# Mutations in an antibody Fv against an AsnC family transcriptional regulator

The target was an AsnC family transcriptional regulator from Ahrensia.

Target sequence: MQCVFVQIRCKPGTGYEVADEIAKREIHSELYSTSGDYDLLMKMYLAEDKDIGKFINDHVLDIKGIERTYTTLTFKAF

Starting Fv, numbered sequentially along each chain: VH: EVQLVESGGGLVKPGGSLKLSCAASGFTFSKRDMSWVRQTPEKRLELVAHIDYDGSSTYYPDTVKGRFTISRDNAKNTLYLQMSSLKSEDTAMYYCTRLYGYTFYVGYWGQGTTLTVSS VL: DIVMTQSHKFMSTSVGDRVSITCKASQDVEDFLAWYQQRPGQSPKLLIYSASNRFTGVPDRFTGSGSGTDFTFTISSVQAEDLAVYYCQQSYTELLTFGGGTKLEIK

This is the structural model for those sequences.
Amino acid sequence: MQCVFVQIRCKPGTGYEVADEIAKREIHSELYSTSGDYDLLMKMYLAEDKDIGKFINDHVLDIKGIERTYTTLTFKAF
Amino acid sequence: EVQLVESGGGLVKPGGSLKLSCAASGFTFSKRDMSWVRQTPEKRLELVAHIDYDGSSTYYPDTVKGRFTISRDNAKNTLYLQMSSLKSEDTAMYYCTRLYGYTFYVGYWGQGTTLTVSS
Amino acid sequence: DIVMTQSHKFMSTSVGDRVSITCKASQDVEDFLAWYQQRPGQSPKLLIYSASNRFTGVPDRFTGSGSGTDFTFTISSVQAEDLAVYYCQQSYTELLTFGGGTKLEIK
Repeated sequence: MQCVFVQIRCKPGTGYEVADEIAKREIHSELYSTSGDYDLLMKMYLAEDKDIGKFINDHVLDIKGIERTYTTLTFKAF
Repeated sequence: EVQLVESGGGLVKPGGSLKLSCAASGFTFSKRDMSWVRQTPEKRLELVAHIDYDGSSTYYPDTVKGRFTISRDNAKNTLYLQMSSLKSEDTAMYYCTRLYGYTFYVGYWGQGTTLTVSS
Repeated sequence: DIVMTQSHKFMSTSVGDRVSITCKASQDVEDFLAWYQQRPGQSPKLLIYSASNRFTGVPDRFTGSGSGTDFTFTISSVQAEDLAVYYCQQSYTELLTFGGGTKLEIK
């Protein structure tokens, strides 16, 4: 399994609706609202052979209210 | 509510073929990875086949590889298992399953359909 | 393949008792471990995922612990409806594998 963090910027006033849709889709392992340039931080796991870019495009970017995402790959948990 | 309803089980002679179907509802089928899991008469649970949400990848254990084919029709919300060259060891209850998220935890199970391969 | 071993096929208990069921993986599976309940005549149900997280609607009396190769599933106070077979399963790879099951019986 690979661990991926996704920061999500939402259109004004849509943060809770985006978070609710992520939960309904069962995408996240953890999901937080955050301060700064992004509104949500999502931790998720994918199988080692899955294309992360395709997955984000297919399952995240079509959620109404998302303006953009920023994906961070991880290599090791300490 | 997630619903998975299997059909197509029955009695087949060794060497025969059978196709199982699973009707899915209560979720966006085309966005979910799916699997078939079987339970033998000895109550062991075994993965039979796995298919990605868009059909791009499939996985099979060696025990069925080359004999079984998983497929899906996302327009019909239906999962399939084509089985050929059946053996007595394939006698089992076959469950249609949906994985939890995009992991390999089996989050949702149908009621199952029974295959009996009579030797 | 990753072999999952449940050393006890049967365990006897009484309503109200604490019971623990063990599972051992043949290799390190980190915390990618699930527990399932199968009551007589029913399909399996996911109870625990990621070694310790309860699935939706699962009562607090069901807990899981462990990581790596050694895992434990605990029922803190057994109820009559908990009579079932319990399976562990590794989710570390796409070729997921199950333990042999442990049948919980009430004497």

All structures and outcomes described here were computed, and no affinity was measured.

## CDR-L1 and the center of CDR-H3

The first mutant changed VL valine 29 to isoleucine, at a CDR-L1 position with no stable contact to the target. Predicted binding stayed about the same. Ile29 made no stable contact either, so its extra carbon apparently added nothing to the interface. The starting design remained the baseline.

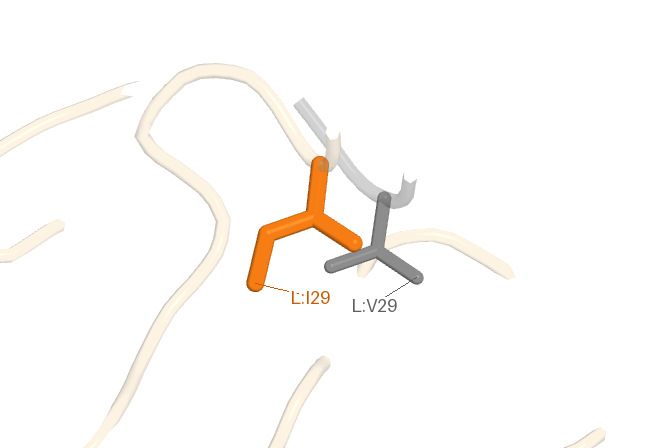
VL valine 29 to isoleucine, with the old side chain gray and the new one orange; target residues, blue in these close-ups, are too distant to appear. Each close-up shows one of several predicted models, with close polar atoms joined by dashes; some don't hold up in repeat predictions, and the text doesn't count them.

VH tyrosine 100 to leucine replaced a CDR-H3 ring that lay against target Glu26. The mutation was predicted to leave binding essentially unchanged and was not kept. Leu100 only grazed Glu26, and the backbone hydrogen bond from VH Gly101 to that residue disappeared, while VH Tyr102 gained packing against target Leu46. These changes may have offset one another.

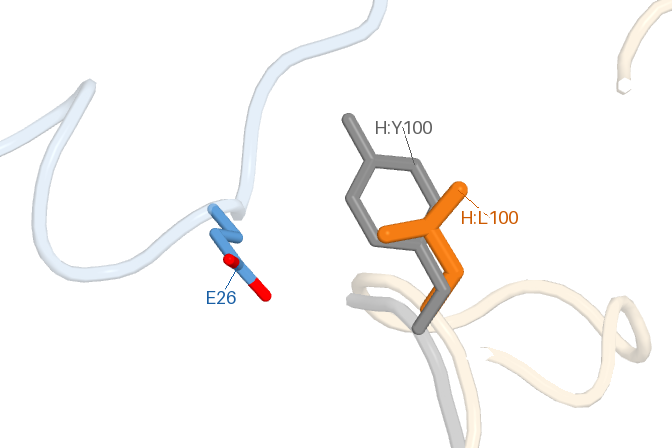
VH tyrosine 100 to leucine, beside target Glu26.

The neighboring residue, whose backbone hydrogen-bonded to target Glu26, was mutated from VH glycine 101 to glutamine. This was predicted to boost binding, and the mutant became the baseline. Gln101 hydrogen-bonded to the backbone of target His28 instead, and the backbone of VH Lys31 gained a hydrogen bond to target His59. A side chain here probably reached a part of the target loop that glycine could not.

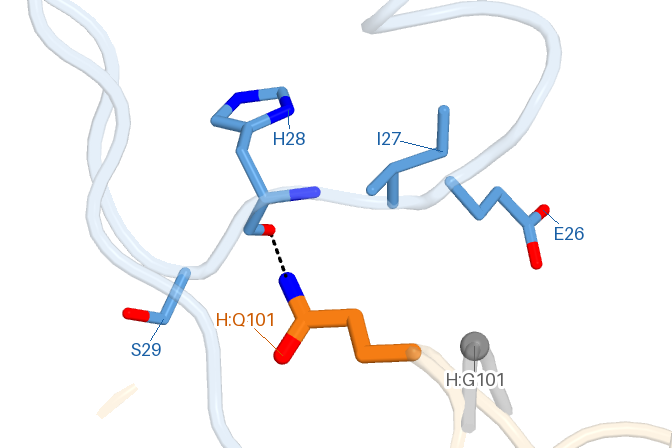
VH glycine 101 to glutamine, with target Glu26, Ile27, His28 and Ser29.

VH glutamine 101 to tyrosine then replaced the amide bonded to the target His28 backbone. Predicted binding hardly moved, and glutamine stayed. Tyr101 packed against His28, and VL Glu94 met target Ala47 but also approached the like-charged target Asp49. VH Arg32 lost its packing on target Arg25, and VH Tyr108 lost contact with target Glu26. Engaging His28 seemed to matter more than whether a hydrogen bond or a ring did so.

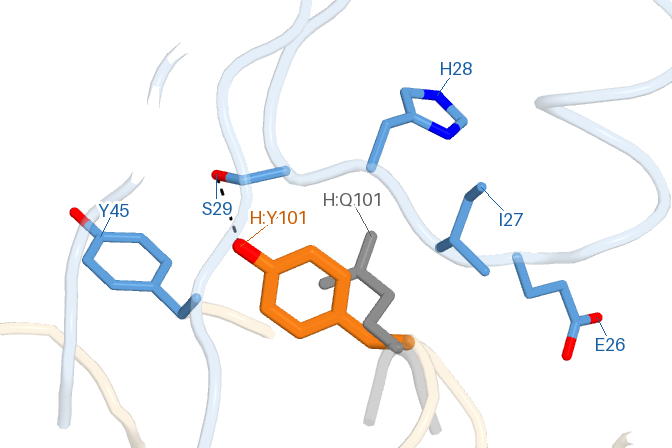
VH glutamine 101 to tyrosine, with target residues Glu26 to Ser29 and Tyr45.

## CDR-H2 at the target helix, and CDR-L3

VH tyrosine 53 to arginine altered a CDR-H2 residue that hydrogen-bonded to target Asp58 and packed against both Asp58 and His59 in a helix. The mutation was predicted to diminish binding and was discarded. Arg53 formed a salt bridge with Asp58 and a hydrogen bond to His59, but lacked the ring's packing and brought positive charge near target Lys54. The salt bridge from VH Asp54 to Lys54 was lost, as were the VH Lys31 hydrogen bond to His59 and the VH Arg32 packing on target Arg25. A neutral ring probably suited this patch of mixed charges better.

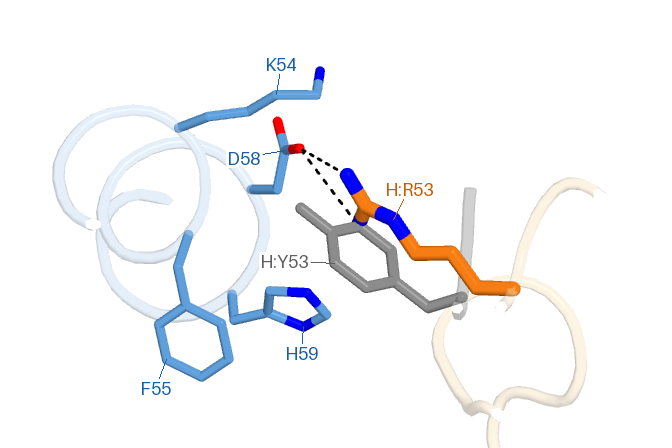
VH tyrosine 53 to arginine, with target Lys54, Phe55, Asp58 and His59.

In CDR-L3, VL leucine 96 to tryptophan enlarged a side chain that had no persistent contact with the target. No appreciable change in binding was predicted, and leucine was retained. Even the large indole made no lasting contact, suggesting that this position lay outside the interface.

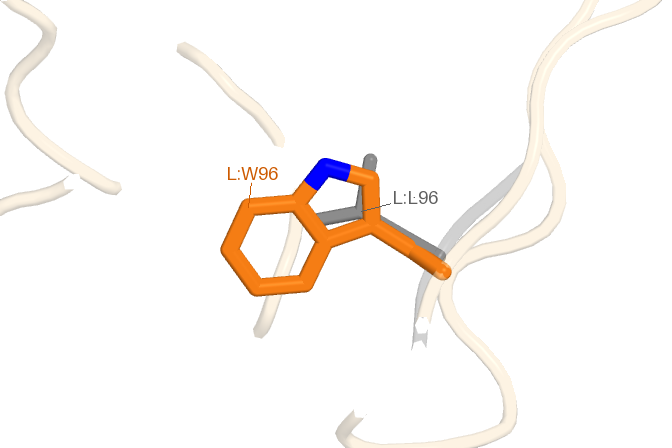
VL leucine 96 to tryptophan, with no target residue near enough to be drawn.

## CDR-L1 at the target's N-terminus

VL phenylalanine 32 to tyrosine added a hydroxyl to a ring that rested on target Met1 and the strand residue Tyr45. Despite its small size, the change was predicted to diminish binding. Tyr32 kept both contacts. Elsewhere, VH Tyr53 gained a hydrogen bond to target Lys54, while VH Arg32 and VH Tyr108 lost their packing on target Arg25 and Glu26, respectively. The contacts offered no clear explanation, although an unpaired hydroxyl may have been costly at this largely nonpolar spot.

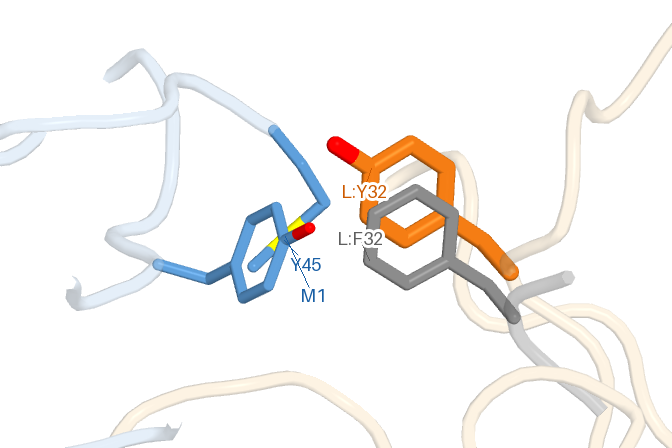
VL phenylalanine 32 to tyrosine, with target Met1 and Tyr45.

VL phenylalanine 32 to glycine removed the side chain touching target Met1 and Tyr45 altogether. This was predicted to diminish binding severely. The complex could not be modelled with confidence, so no new contacts could be assigned. Loss of the ring's packing was a likely cause, perhaps compounded by a more flexible loop.

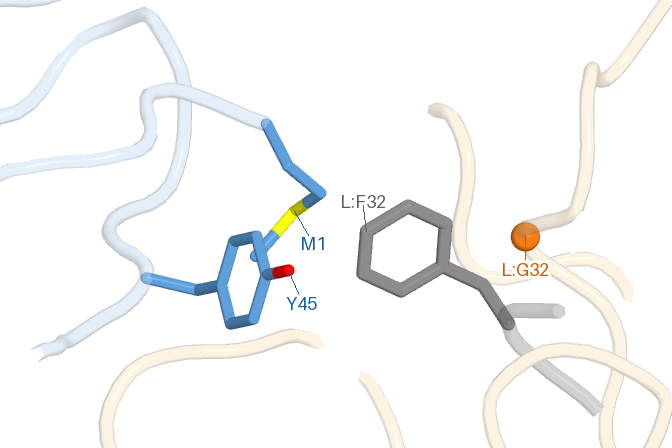
VL phenylalanine 32 to glycine, with target Met1 and Tyr45.

VL phenylalanine 32 to isoleucine offered the same two target residues a branched aliphatic side chain. It too was predicted to diminish binding, and the baseline kept Phe32. Ile32 touched target Met1 but not Tyr45, and VH Arg32 no longer packed on target Arg25. Taken together, the substitutions suggested that the site favored a side chain both wholly nonpolar and broad enough to span Met1 and Tyr45.

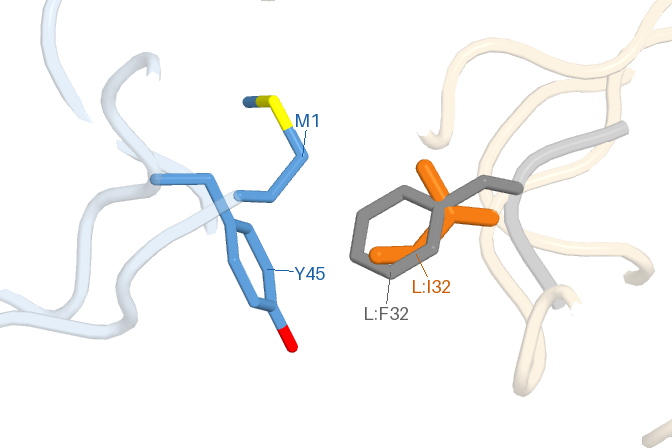
VL phenylalanine 32 to isoleucine, with target Met1 and Tyr45.

## CDR-H1 and CDR-H3 around target Arg25 to Ile27

VH arginine 32 to lysine changed a CDR-H1 residue that hydrogen-bonded to the backbone of target Arg25 and also packed against that residue. Lysine was predicted to boost binding and was carried forward. It preserved the hydrogen bond without the packing, and VH Ser57 gained a hydrogen bond to target Asp49. The smaller charged group may have reached the backbone with less crowding beside the positive Arg25, though the contacts did not establish this.

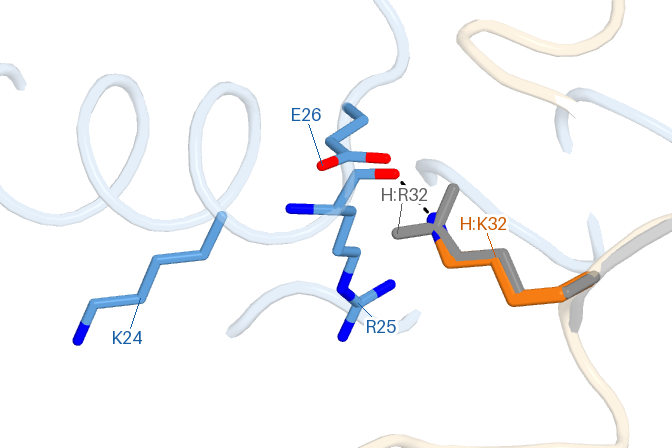
VH arginine 32 to lysine, with target Lys24, Arg25 and Glu26.

VH tyrosine 102 to histidine replaced a CDR-H3 ring that packed against target Ile27, Phe55 and His59 and hydrogen-bonded to His59. The mutant was predicted to boost binding and became the new baseline. His102 still packed against Phe55 and His59, but had neither the Ile27 contact nor the hydrogen bond. The contacts therefore did not account for the gain; possibly the smaller ring fitted more easily against the helix.

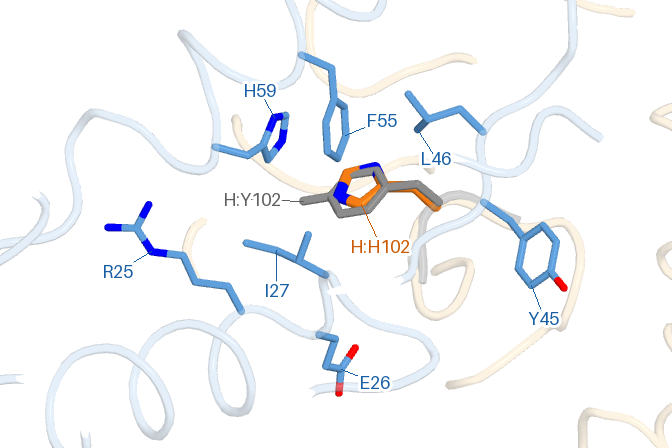
VH tyrosine 102 to histidine, with target residues including Ile27, Leu46, Phe55 and His59.

VH histidine 102 to proline next exchanged the ring lying on target Phe55 and His59 for a residue that constrains the backbone. Proline was predicted to diminish binding and was not adopted. It packed only against target Ile27. VH Gln101 lost its hydrogen bond to target His28 and VH Tyr108 lost contact with target Glu26, although VH Tyr53 gained a hydrogen bond to target Lys54. Proline probably both fell short of the helix and disturbed the rest of CDR-H3.

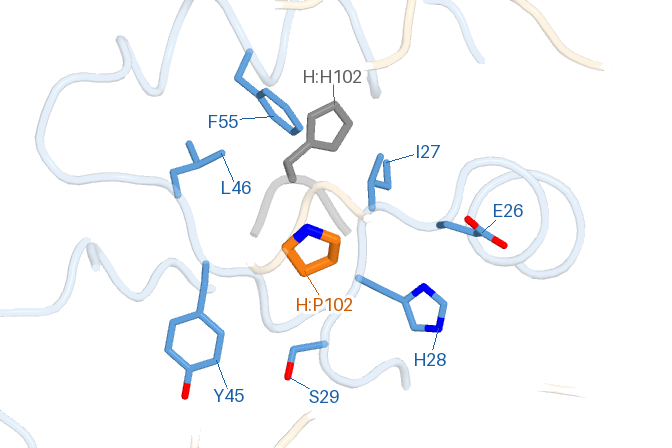
VH histidine 102 to proline, with target residues including Glu26, Ile27, His28 and Phe55.

At the end of CDR-H3, VH tyrosine 108 to leucine replaced a residue that both hydrogen-bonded to and packed against target Glu26. The mutation was predicted to diminish binding, so tyrosine stayed. Leu108 had no stable target contact, presumably because it was shorter and had no hydroxyl for the carboxylate. Yet the Tyr101 mutant had lost these same contacts without a net penalty, so they may have been replaceable, or Tyr108 may also have supported the loop.

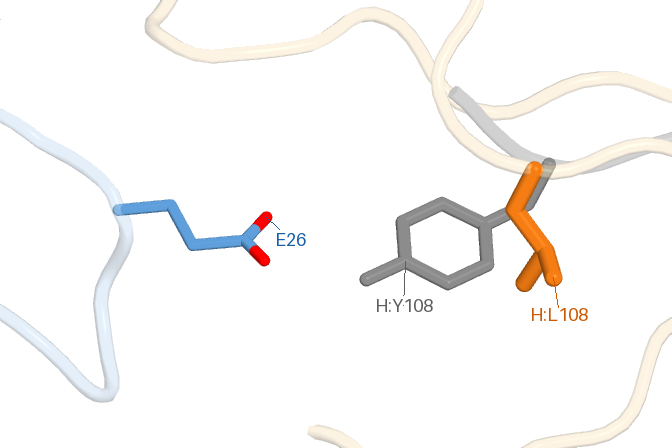
VH tyrosine 108 to leucine, beside target Glu26.

## CDR-L3 near target Met1

VL tyrosine 92 to phenylalanine removed the hydroxyl from a side chain that only brushed target Met1. Predicted binding remained level with the baseline, which was kept. Phe92 was equally marginal to the interface, suggesting that the hydroxyl had contributed little.

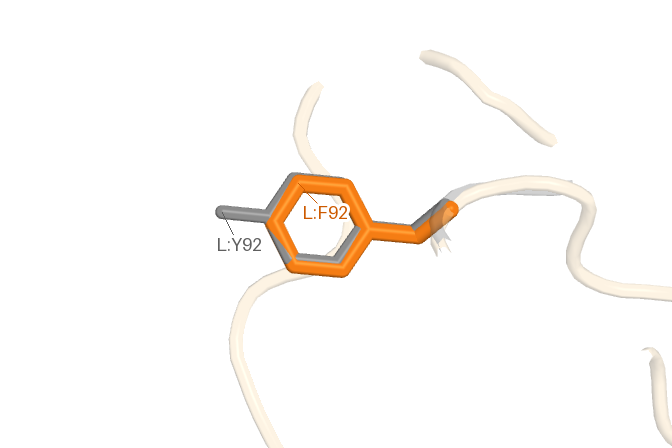
VL tyrosine 92 to phenylalanine, with no target residue close enough to be shown.

VL tyrosine 92 to leucine removed the aromatic ring from the same glancing contact with target Met1. This mutant was likewise predicted to bind about as well as the baseline and was set aside. Leu92 still barely reached Met1. VH Tyr59 gained a hydrogen bond to target Asp49, and VL Glu94 no longer lay near that like charge, but neither shift brought a net benefit. The position appeared tolerant because it was peripheral.

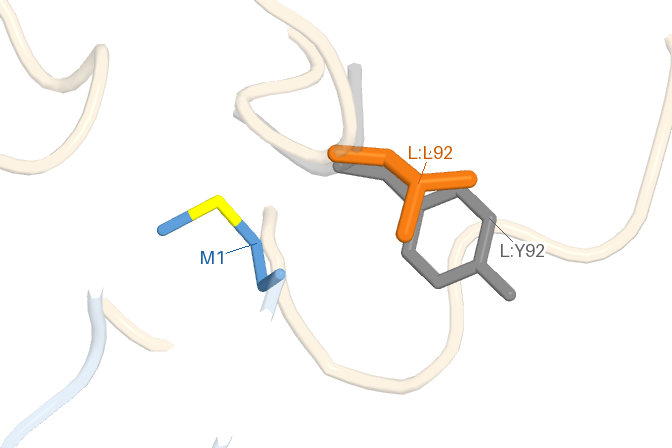
VL tyrosine 92 to leucine, beside target Met1.

## CDR-H2 and CDR-H3 at the target's charged loops

VH serine 57 to leucine altered a CDR-H2 residue whose contact with target Asp49 was tenuous in the baseline model, despite the hydrogen bond seen earlier. The larger side chain was predicted to boost binding and was added to the baseline. Leu57 packed against target Asp49 and Lys50, probably using the nonpolar carbons of these charged residues. VL Glu94 was also no longer close to Asp49, but that had happened without benefit in the Leu92 mutant, making the new packing the likelier cause.

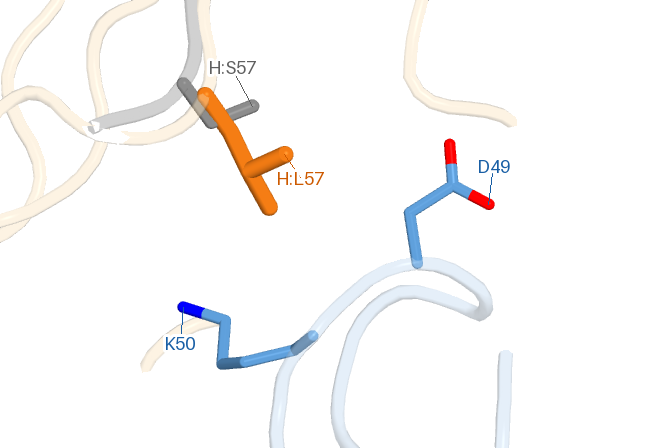
VH serine 57 to leucine, with target Asp49 and Lys50.

VH arginine 98 to asparagine changed the CDR-H3 residue that formed a salt bridge with target Glu26. Asparagine was predicted to diminish binding and was not retained. Short and uncharged, it made no stable target contact. VH Lys32 took over the salt bridge but gave up its hydrogen bond to the target Arg25 backbone, and VH Tyr108 lost contact with Glu26. Arg98 thus appeared to organize a network that a neighboring lysine could not fully restore.

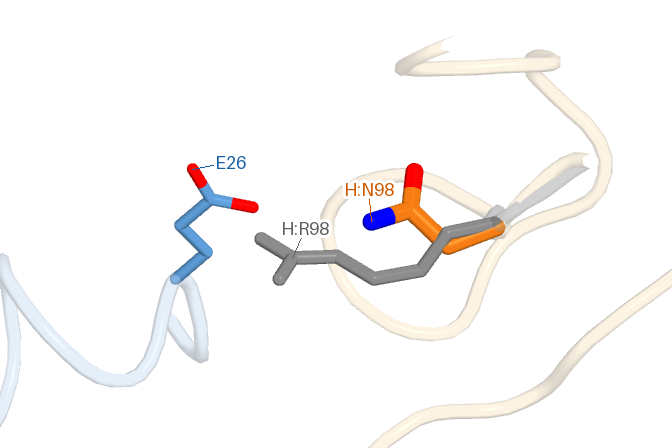
VH arginine 98 to asparagine, beside target Glu26.

## The resulting interface

The best design carried four VH mutations: arginine 32 to lysine, serine 57 to leucine, glycine 101 to glutamine and tyrosine 102 to histidine. VL was unchanged. Together they were predicted to boost binding greatly over the starting design, and the interface was modelled with confidence.

Final sequence: VH: EVQLVESGGGLVKPGGSLKLSCAASGFTFSKKDMSWVRQTPEKRLELVAHIDYDGSLTYYPDTVKGRFTISRDNAKNTLYLQMSSLKSEDTAMYYCTRLYQHTFYVGYWGQGTTLTVSS VL: DIVMTQSHKFMSTSVGDRVSITCKASQDVEDFLAWYQQRPGQSPKLLIYSASNRFTGVPDRFTGSGSGTDFTFTISSVQAEDLAVYYCQQSYTELLTFGGGTKLEIK

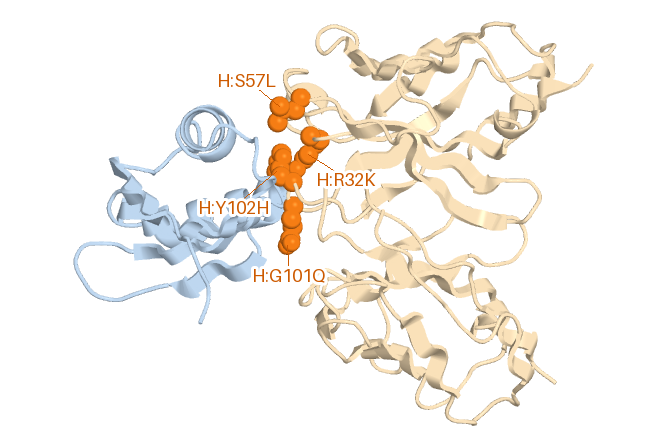
The final complex, with the target pale blue, the Fv pale orange and the side chains that differ from the start as orange spheres.

Along the stretch from target Arg25 to His28, the predictions favored a long, positive side chain at VH 98 and a tyrosine at VH 108, both engaging Glu26. They also favored lysine at VH 32 for the Arg25 backbone, and glutamine or tyrosine at VH 101 to reach His28.

Against the target helix bearing Phe55, Asp58 and His59, rings were preferred: tyrosine at VH 53 and the compact histidine at VH 102. Target Met1 and Tyr45 were best served by phenylalanine at VL 32, and target Asp49 and Lys50 by leucine packing at VH 57. The final model also held salt bridges from VH Lys31, Asp33 and Asp54 to target Asp62, Lys50 and Lys54, respectively, and packing of VH Thr103 and Phe104 on target Met1, although none of these binder positions was mutated.

The substitutions tried at VH 100 and at VL 29, 92 and 96 made little predicted difference. The predictions argued against arginine at VH 53 beside target Lys54, proline at VH 102, removing the charge at VH 98 or the tyrosine at VH 108, and hydroxylating, shrinking or, above all, removing the side chain of VL Phe32.